Minibinder design against a Nocardia TetR/AcrR family transcriptional regulator

The target was a TetR/AcrR family transcriptional regulator from Nocardia.

Target sequence: MRSARETTAAFDADQLAAGIEGDPQAIRIIDAALAEFRDHGIDRVRMEHIARRAGLHRATVYRAFPSKDLLVTTALTVWLRRVLSGITTAVADHTDVRDRAAEGFAIALRTLRTDPLTNRILLADEGGQPFVITYGATLLAAARAFFAEQLRRADDLGDIDPDASAEIAARLSLTLLLIPDSYFSLETDEDARLFARRHLIPTAMR

Starting binder sequence: SDDEEALRAALERFKEIEEETGDYEEAFDDAGLEELLDGLDDDTEELLWAALFTAKTEEERAAIVDEIFS

In silico complex, binder last:
């Protein structure tokens, strides 16, 4: 059972990630954390090493992020927002919700597959409890919020439930990143768009 | 206990120095807190940081110290 502190950290990280963009010190700490994750993994990351990489006193890091769990989940949420940020621009001209969802899904899958931190995170080798058990709820919530926002920007949602579509897209994206071998052909953006139109979008119509 | 007394004394020194200087980094260093943090597990260290930065009253701070040593 997750502790109350873990539940609070996940919620706080999403709120903090949304507000981080205007805070240079928080950005410094987040960037140092992400660099530590790339170099050393997440499981055994140390707040004192993050502080040293940021060039900040440990007290300053803890004042900004009162717990390691909060810093890690915030940093991962910021990372996910950055990796997916190109989608907002790329789908802007797709005013039809189905086109928007298919394009967004294809770009998200390609971008996450090619981002170096994805491999470091997904190949974490500590214990029998991999990354998805520890951080998956936080990242799914952030991905769902992002995908739902992209769908809500369409001119007309029709029968599509943006939150349901976003949940399904986030969960499918996660499993395809974890287990890339698939019955479906998903090697190209066109393959991913076709998959989304044929399989993902119809499941979200209600 | 001696460890509990040492932590309470360090927290009082931290508060006094921070109030005088407005500098929590100097207060942390000069209160001797680095040695007290070394070797703590993550959960205990987080409680100590809460006593430094989150607790707003002596009652709250004392409760956190009690939890550390419970």
């Amino acid at each position: 059972m997750r502790s109350a502190r873990e539940t609070t950290a996940a919620f706080d990280a999403d709120q903090l990630a949304a507000g981080i963009e205007g805070d240079p010190q928080a950005i410094r700490i987040i960037d140092a954390a992400l660099a530590e994750f790339r170099d050393h993994g997440i499981d055994r990351v140390r707040m004192e090493h993050i502080a040293r990489r940021a060039g900040l006193h440990r007290a300053t890091v803890y004042r900004a992020f009162p717990s390691k769990d909060l810093l890690v989940t915030t940093a991962l949420t910021v990372w996910l927002r950055r990796v997916l940020s190109g989608i907002t621009t790329a789908v802007a001209d797709h005013t039809d919700v189905r086109d928007r969802a298919a394009e967004g899904f294809a770009i998200a899958l390609r971008t996450l597959r090619t981002d170096p931190l994805t491999n470091r995170i997904l190949l974490a080798d500590e214990g029998g409890q991999p990354f998805v058990i520890t951080y998956g709820a936080t990242l799914l919530a952030a991905a769902r919020a992002f995908f739902a926002e992209q769908l809500r920007r369409a001119d007309d949602l029709g029968d599509i439930d943006p939150d349901a579509s976003a949940e399904i897209a986030a969960r499918l994206s996660l499993t395809l990143l974890l287990i890339p071998d698939s019955y479906f052909s998903l090697e190209t953006d066109e393959d991913a768009r076709l998959f989304a139109r044929r399989h993902l979008i119809p499941t979200a119509m209600r | 206990s001696d460890d509990e007394e040492a932590l309470r004394a360090a927290l009082e020194r931290f508060k006094e120095i921070e109030e005088e200087t407005g500098d929590y980094e100097e207060a942390f260093d000069d209160a001797g807190l680095e040695e007290l943090l070394d070797g703590l597990d993550d959960d205990t260290e987080e409680l100590l940081w809460a006593a430094l930065f989150t607790a707003k009253t002596e009652e709250e701070r004392a409760a956190i110290v009690d939890e550390i040593f419970s």

All structures and effects were computed rather than measured, with each outcome drawn from a comparison of predicted interfaces.

The first candidate changed the binder by W49Y, in helix 4, where tryptophan had rested against target R58, A59 and Y62. Predicted binding was essentially unchanged, and the starting design remained the template. Tyrosine kept those neighbours and added a hydrogen bond to target R58, suggesting that the larger ring was dispensable.

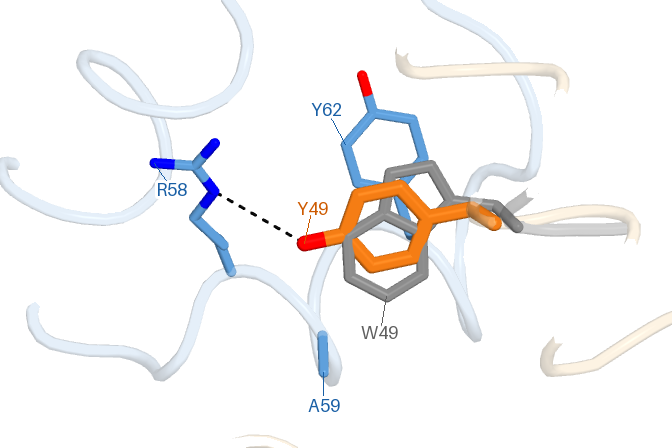
W49Y, with the old side chain in gray, the new one in orange, and target R58, A59 and Y62 in blue. Dashes in these pictures mark polar contacts in a single prediction; some don't hold up in repeat predictions, and the text doesn't count them.

Next came E25Q+D43T+E45K+E46Y. Binder E25 had touched target H57 and T60, E45 had hydrogen-bonded to target Y62, and D43 and E46 had formed salt bridges with target R5. Predicted binding was greatly reduced, and the binder could not be placed reliably. Removing so much negative charge opposite a basic surface was a plausible cause.

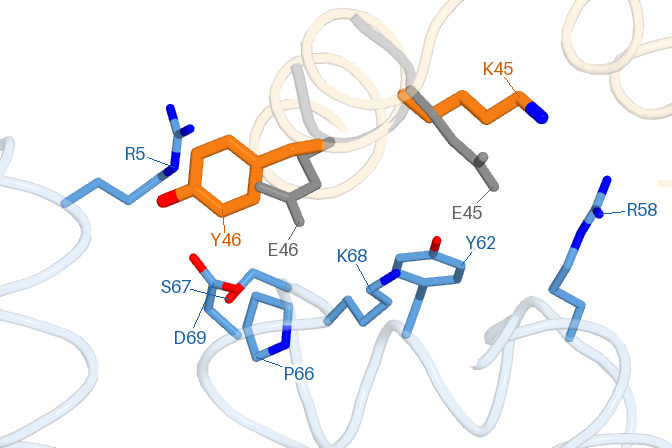
E46Y and E45K laid onto the template's pose, near target R5, R58, Y62 and K68.

E46Y was then tried alone, replacing a helix 4 glutamate that had reached target R5, S67 and the backbone of K68. The change reduced predicted binding and was dropped. Tyrosine lay against target M47, Y62, P66, S67 and K68, but this broader packing apparently did not repay the lost salt bridge and hydrogen bond.

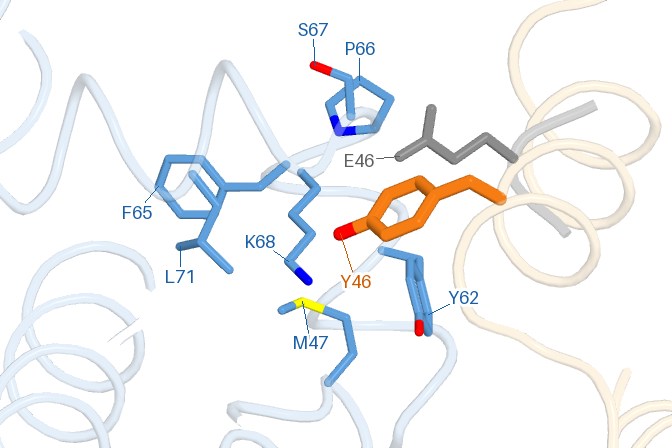
E46Y among target M47, Y62, P66, S67 and K68.

In E18R+F28L+E34D+E46D, binder E18 had grazed target R63, F28 had leaned on target H57 and A59, and E34 and E46 had paired with target R58 and R5, respectively. Predicted binding was sharply reduced. No dependable pose emerged, so contacts could not explain the loss.

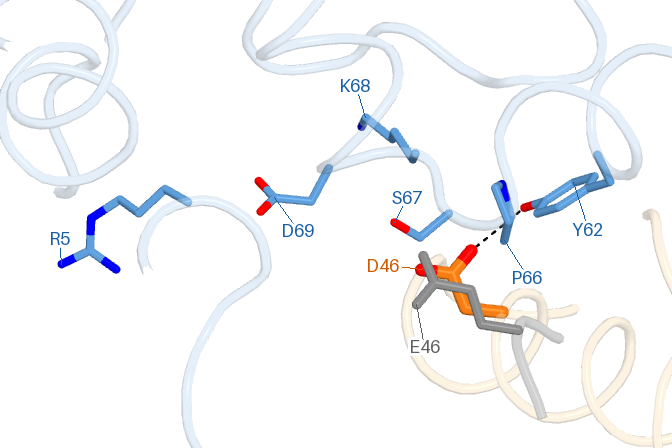
E46D beside target R5, Y62, S67 and K68.

Y24F+E34D+E46D+F53L shortened the same two acids and altered two aromatics. Binder Y24 had contacted target A59, T60 and R63, while F53 had covered target A59 and R63. Predicted binding improved, and this candidate became the template.

Binder D34 kept the salt bridge to target R58 and added a backbone hydrogen bond with it. D46 gave up target R5 but hydrogen-bonded to target Y62 as well as the K68 backbone. F24 retained only target A59, and L53 met target Y62 and R63. Elsewhere, binder E25 paired with target R63 and binder D38 with target R58, although D38 also neared the like-charged target E48 and binder E45 lost its hydrogen bond to target Y62. The smaller side chains may have let the helices settle better, but no single change could be credited.

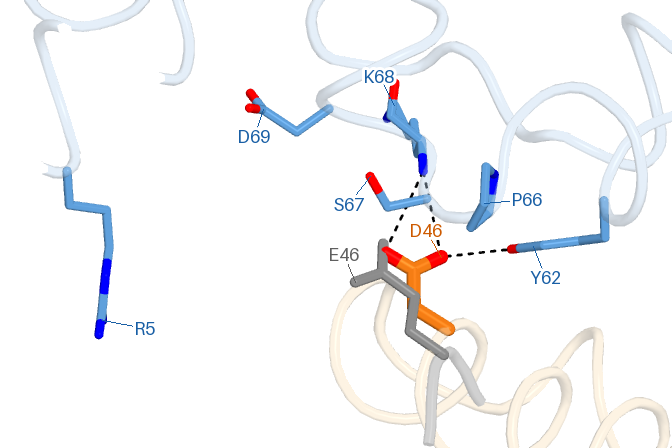
E46D with target R5, Y62 and the stretch from P66 to D69.

E25D+D29L+D42R+E45K altered acids in helices 2 and 4. Binder E25 had contacted target H57, T60 and R63, and D29 had hydrogen-bonded to target H57. In this template, D42 bridged target R46 and K68, and E45 bridged target R46 and R58. The result was a large reduction in predicted binding, with no trustworthy pose. The new positive charges were probably repelled by those basic partners.

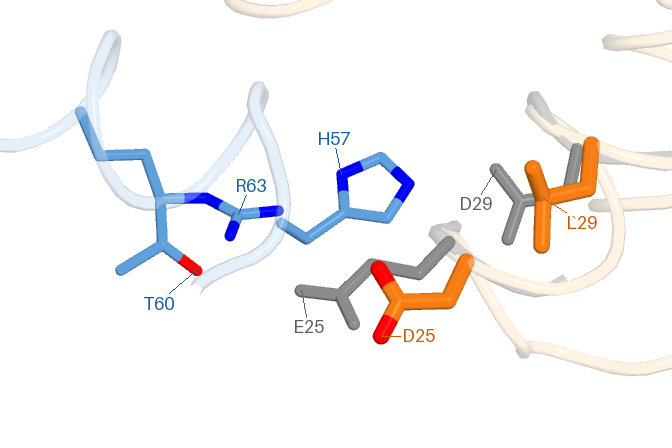
E25D and D29L overlaid on the template's pose, with target H57, T60 and R63.

The next candidate was E25P+L37R+L40I+D42Y. Binder L37 and L40 had made backbone hydrogen bonds with target R46, while E25 had paired with target R63, and D42 with target R46 and K68. Predicted binding was heavily reduced, and the placement was uncertain. Proline may have strained helix 2, and the loss of negative charge may have added to the cost.

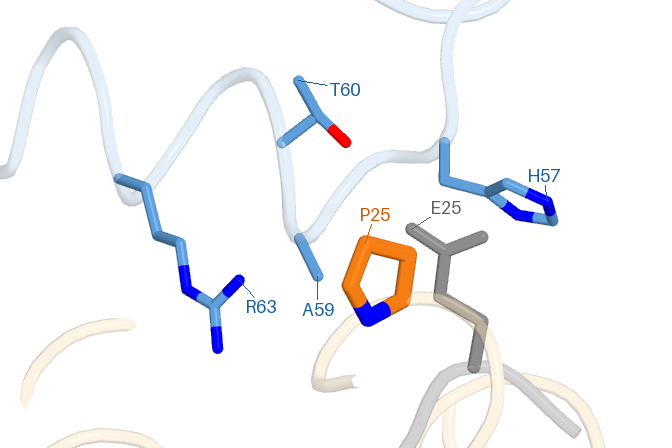
E25P near target H57, A59, T60 and R63.

W49M returned to the tryptophan lying across target R58, A59 and Y62. It improved predicted binding and was carried forward into the template. Methionine packed against target A59 and Y62. Binder E45 regained its hydrogen bond to target Y62, D46 packed against the same ring, and D38 gained a backbone hydrogen bond with target R46, while binder E25 lost its bond to target T60. A slimmer, flexible hydrophobic side chain may have given the nearby acids room that neither aromatic allowed, although tyrosine had been tested in a different template.

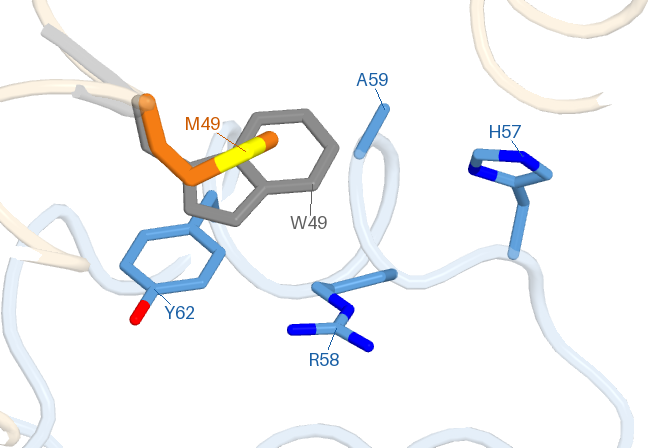
W49M against target H57, R58, A59 and Y62.

F28L replaced a helix 2 ring that had rested on target H57. Predicted binding stayed about the same, so the template kept F28. Leucine only brushed target H57, while binder E25 picked up contact with target A59. The ring's packing seemed to contribute little.

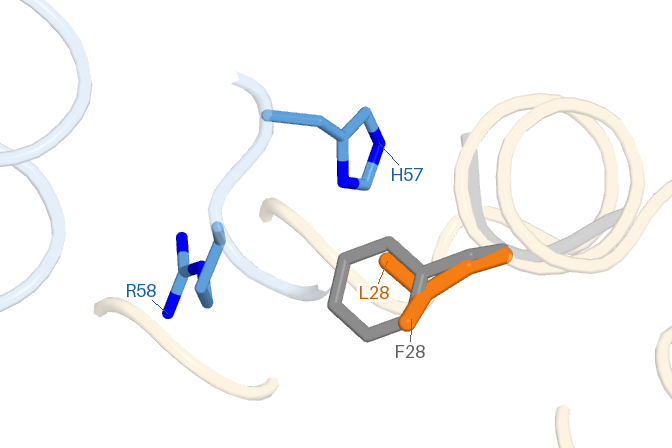
F28L next to target H57 and R58.

In D29L+D38R+D46V+M49R, binder D29 had bonded to target H57, D38 to target R46 and R58, and D46 to target Y62 and K68, while M49 had sat against target A59 and Y62. Predicted binding was much reduced, leaving no credible pose. Arginines placed near target R58 were likely unfavourable, and valine could not have made the aspartate's side-chain hydrogen bonds.

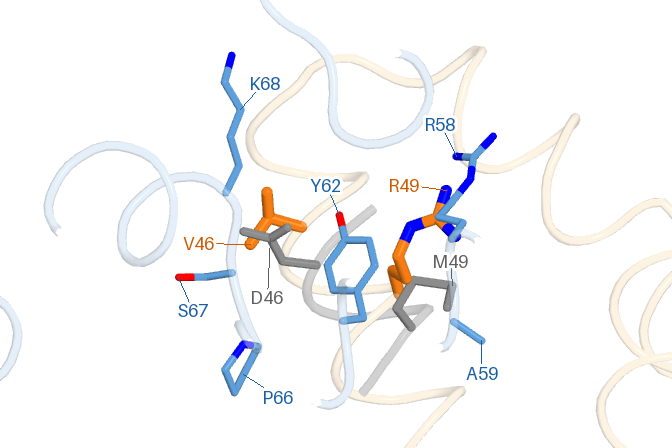
M49R and D46V placed on the template's pose, with target R58, A59, Y62 and K68.

F28V+D29P+E45D+D46N changed two binder residues that had touched target H57 and two that had hydrogen-bonded to target Y62. This strongly reduced predicted binding. V28 and P29 scarcely reached the target. D45 held target R58 and Y62 but lost target R46, whereas N46 preserved the aspartate's hydrogen bonds without its charge. Weaker charge pairing and a proline in helix 2 could both have contributed.

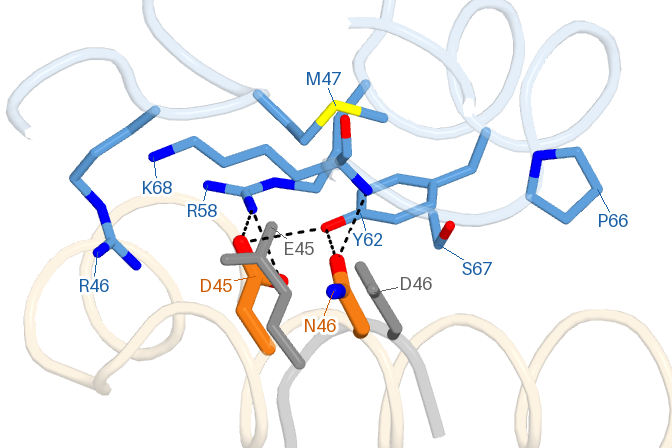
D46N and E45D facing target R46, R58, Y62, S67 and K68.

E25D+D29N+D42P+E45G followed. Binder E25 and D29 had both contacted target H57, and D42 and E45 had between them engaged target R46, R58, Y62 and K68. Predicted binding was reduced by a wide margin, and no reliable complex was modelled. Proline and glycine removed helix 4 charges and may also have loosened that helix.

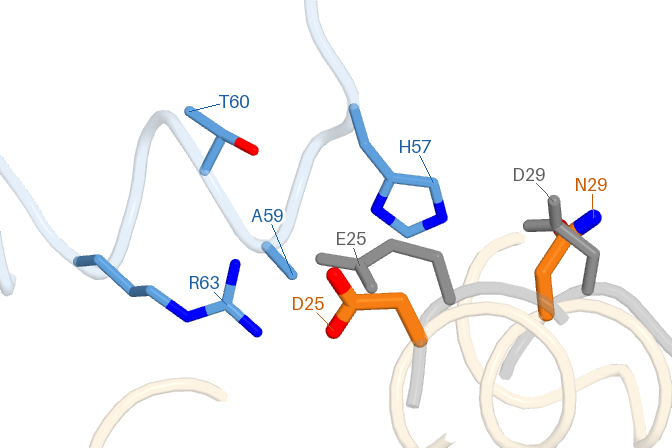
E25D and D29N set onto the template's pose, beside target H57, A59, T60 and R63.

E45D alone shortened the glutamate that had spanned target R46 and R58 and hydrogen-bonded to target Y62. Predicted binding was reduced. Aspartate kept only the bridge to target R46 and sat near the acidic target E48, while binder D34 and D38 lost backbone hydrogen bonds with the target. Since the charge was the same, the position appeared to need glutamate's reach.

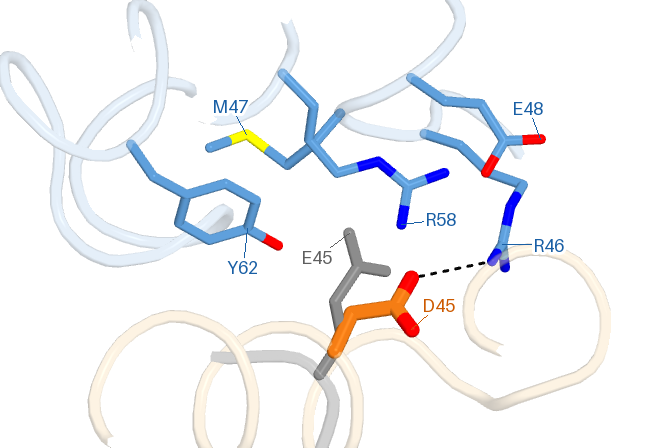
E45D among target R46, E48, R58 and Y62.

In L37E+E45Q+D46E+M49Y, binder L37 and E45 had each contacted target R46 and R58, and E45, D46 and M49 had surrounded target Y62. A large reduction in predicted binding followed. E37 formed a salt bridge with target R58, but Q45 made only glancing contacts and E46 lost target Y62. Y49 packed much as tryptophan had, and binder E25 and D34 lost their salt bridges. Disruption of the polar network around target R58 and Y62 was the likely cost.

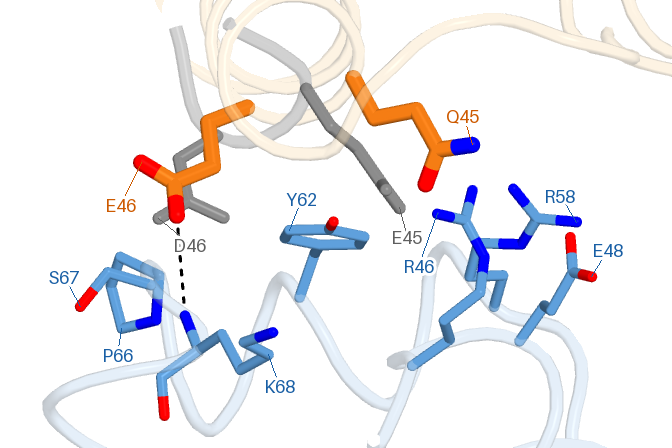
D46E and E45Q with target R46, E48, R58, Y62 and K68.

D38L+L40F+D42E+E45P ran from helix 3 through the loop into helix 4, replacing residues that had all bonded to target R46. Predicted binding was severely reduced. E42 still paired with target K68, but L38, F40 and P45 only skimmed the surface. Losing the hold on target R46 and R58 probably mattered, as might proline's effect on the helix.

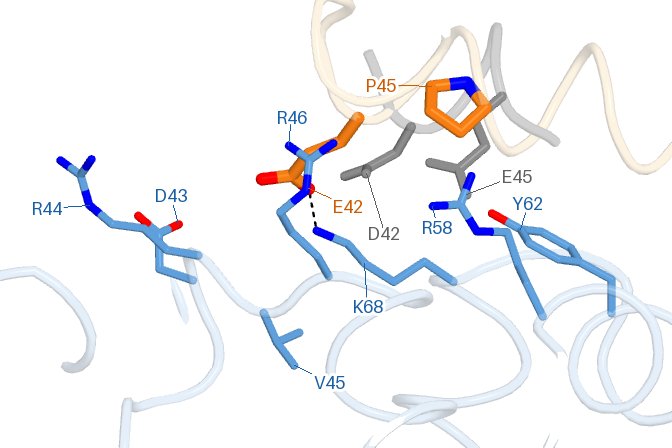
D42E and E45P near target R46, R58, Y62 and K68.

E25Y+F28L+D29S+E45D changed the helix 2 residues around target H57, together with the glutamate that had bridged target R46 and R58. Predicted binding was greatly reduced, and the pose was unresolved. E45D alone had cost less, so the helix 2 changes seemed to add to the loss in this combination.

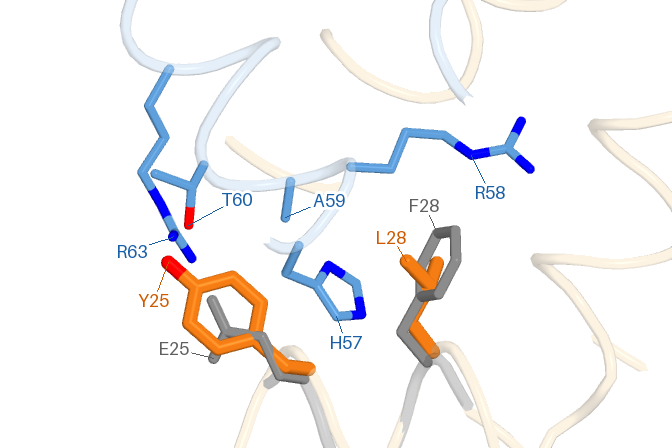
E25Y and F28L superimposed on the template's pose, with target H57, A59, T60 and R63.

In E25F+E26A+E45F+L53R, binder E25 and L53 had both contacted target R63, E45 had engaged target R46, R58 and Y62, and E26 had lacked a steady partner. Predicted binding was sharply reduced, and the binder shifted. F25 now lay on target Y62 and R63, and F45 on target R58 and Y62, while A26 and R53 made no lasting contact. The new packing apparently could not replace the lost salt bridges and leucine contacts.

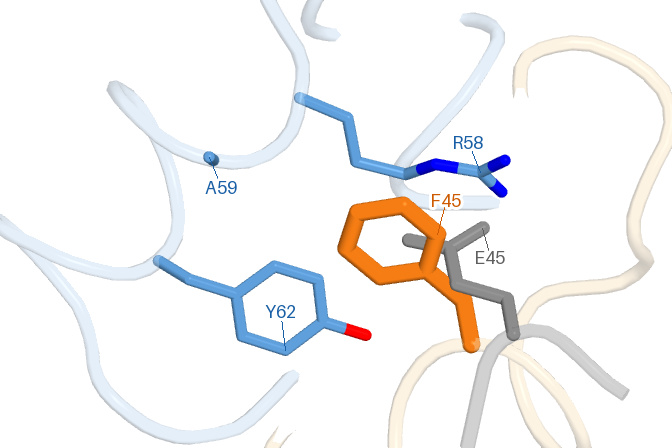
E45F with the old binder laid onto the new pose, beside target R58, A59 and Y62.

E25F alone replaced the glutamate that had touched target H57 and paired with target R63. Predicted binding was effectively unchanged, and the template kept E25. Phenylalanine still rested on target H57, so the salt bridge seemed expendable, and the previous candidate's loss probably depended on its other changes.

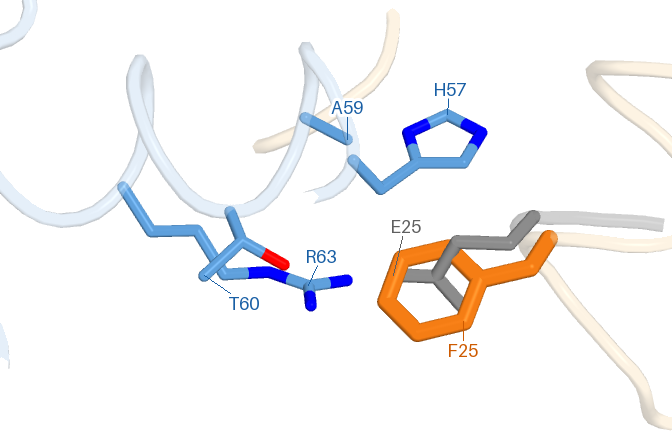
E25F alongside target H57, A59, T60 and R63.

The best design was Y24F+E34D+E46D+W49M+F53L, whose predicted binding was greatly improved over the start and whose interface was modelled with confidence.

Final binder sequence: SDDEEALRAALERFKEIEEETGDFEEAFDDAGLDELLDGLDDDTEDLLMAALLTAKTEEERAAIVDEIFS

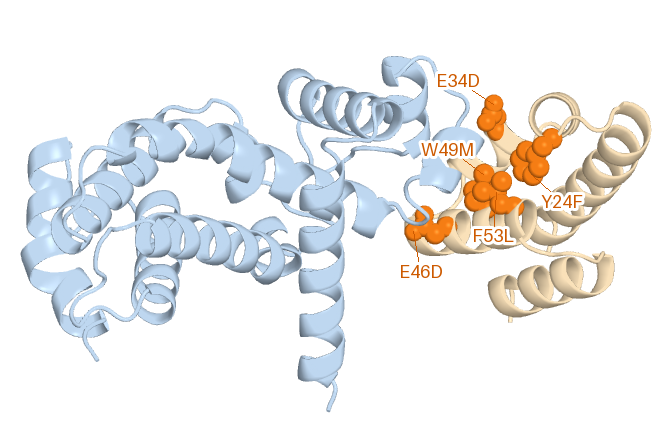
The final complex, with the target in pale blue, the binder in pale orange, and side chains that differ from the start as orange spheres.

Overall, the predictions favoured an acidic binder face opposite target R46, R58 and K68, supplied by D34, D38, D42 and E45 and supported by backbone hydrogen bonds at L37 and L40. The evidence was clearest at binder position 45, where glutamate outperformed the shorter aspartate. At binder position 46, they favoured an acid able to hydrogen-bond to the target K68 backbone over tyrosine, although aspartate's advantage there and at position 34 was seen only in combination.

Against target A59, Y62 and R63, the predictions favoured moderately sized hydrophobic side chains: methionine at binder position 49, which helped on its own, and L53 and F24, which arrived as part of a group. Binder positions 25 and 28, near target H57, each tolerated a hydrophobic replacement. The combinations to avoid, by these predictions, were those that stripped several interface acids, brought arginine or lysine toward the basic patch, or put proline or glycine into the contacting helices.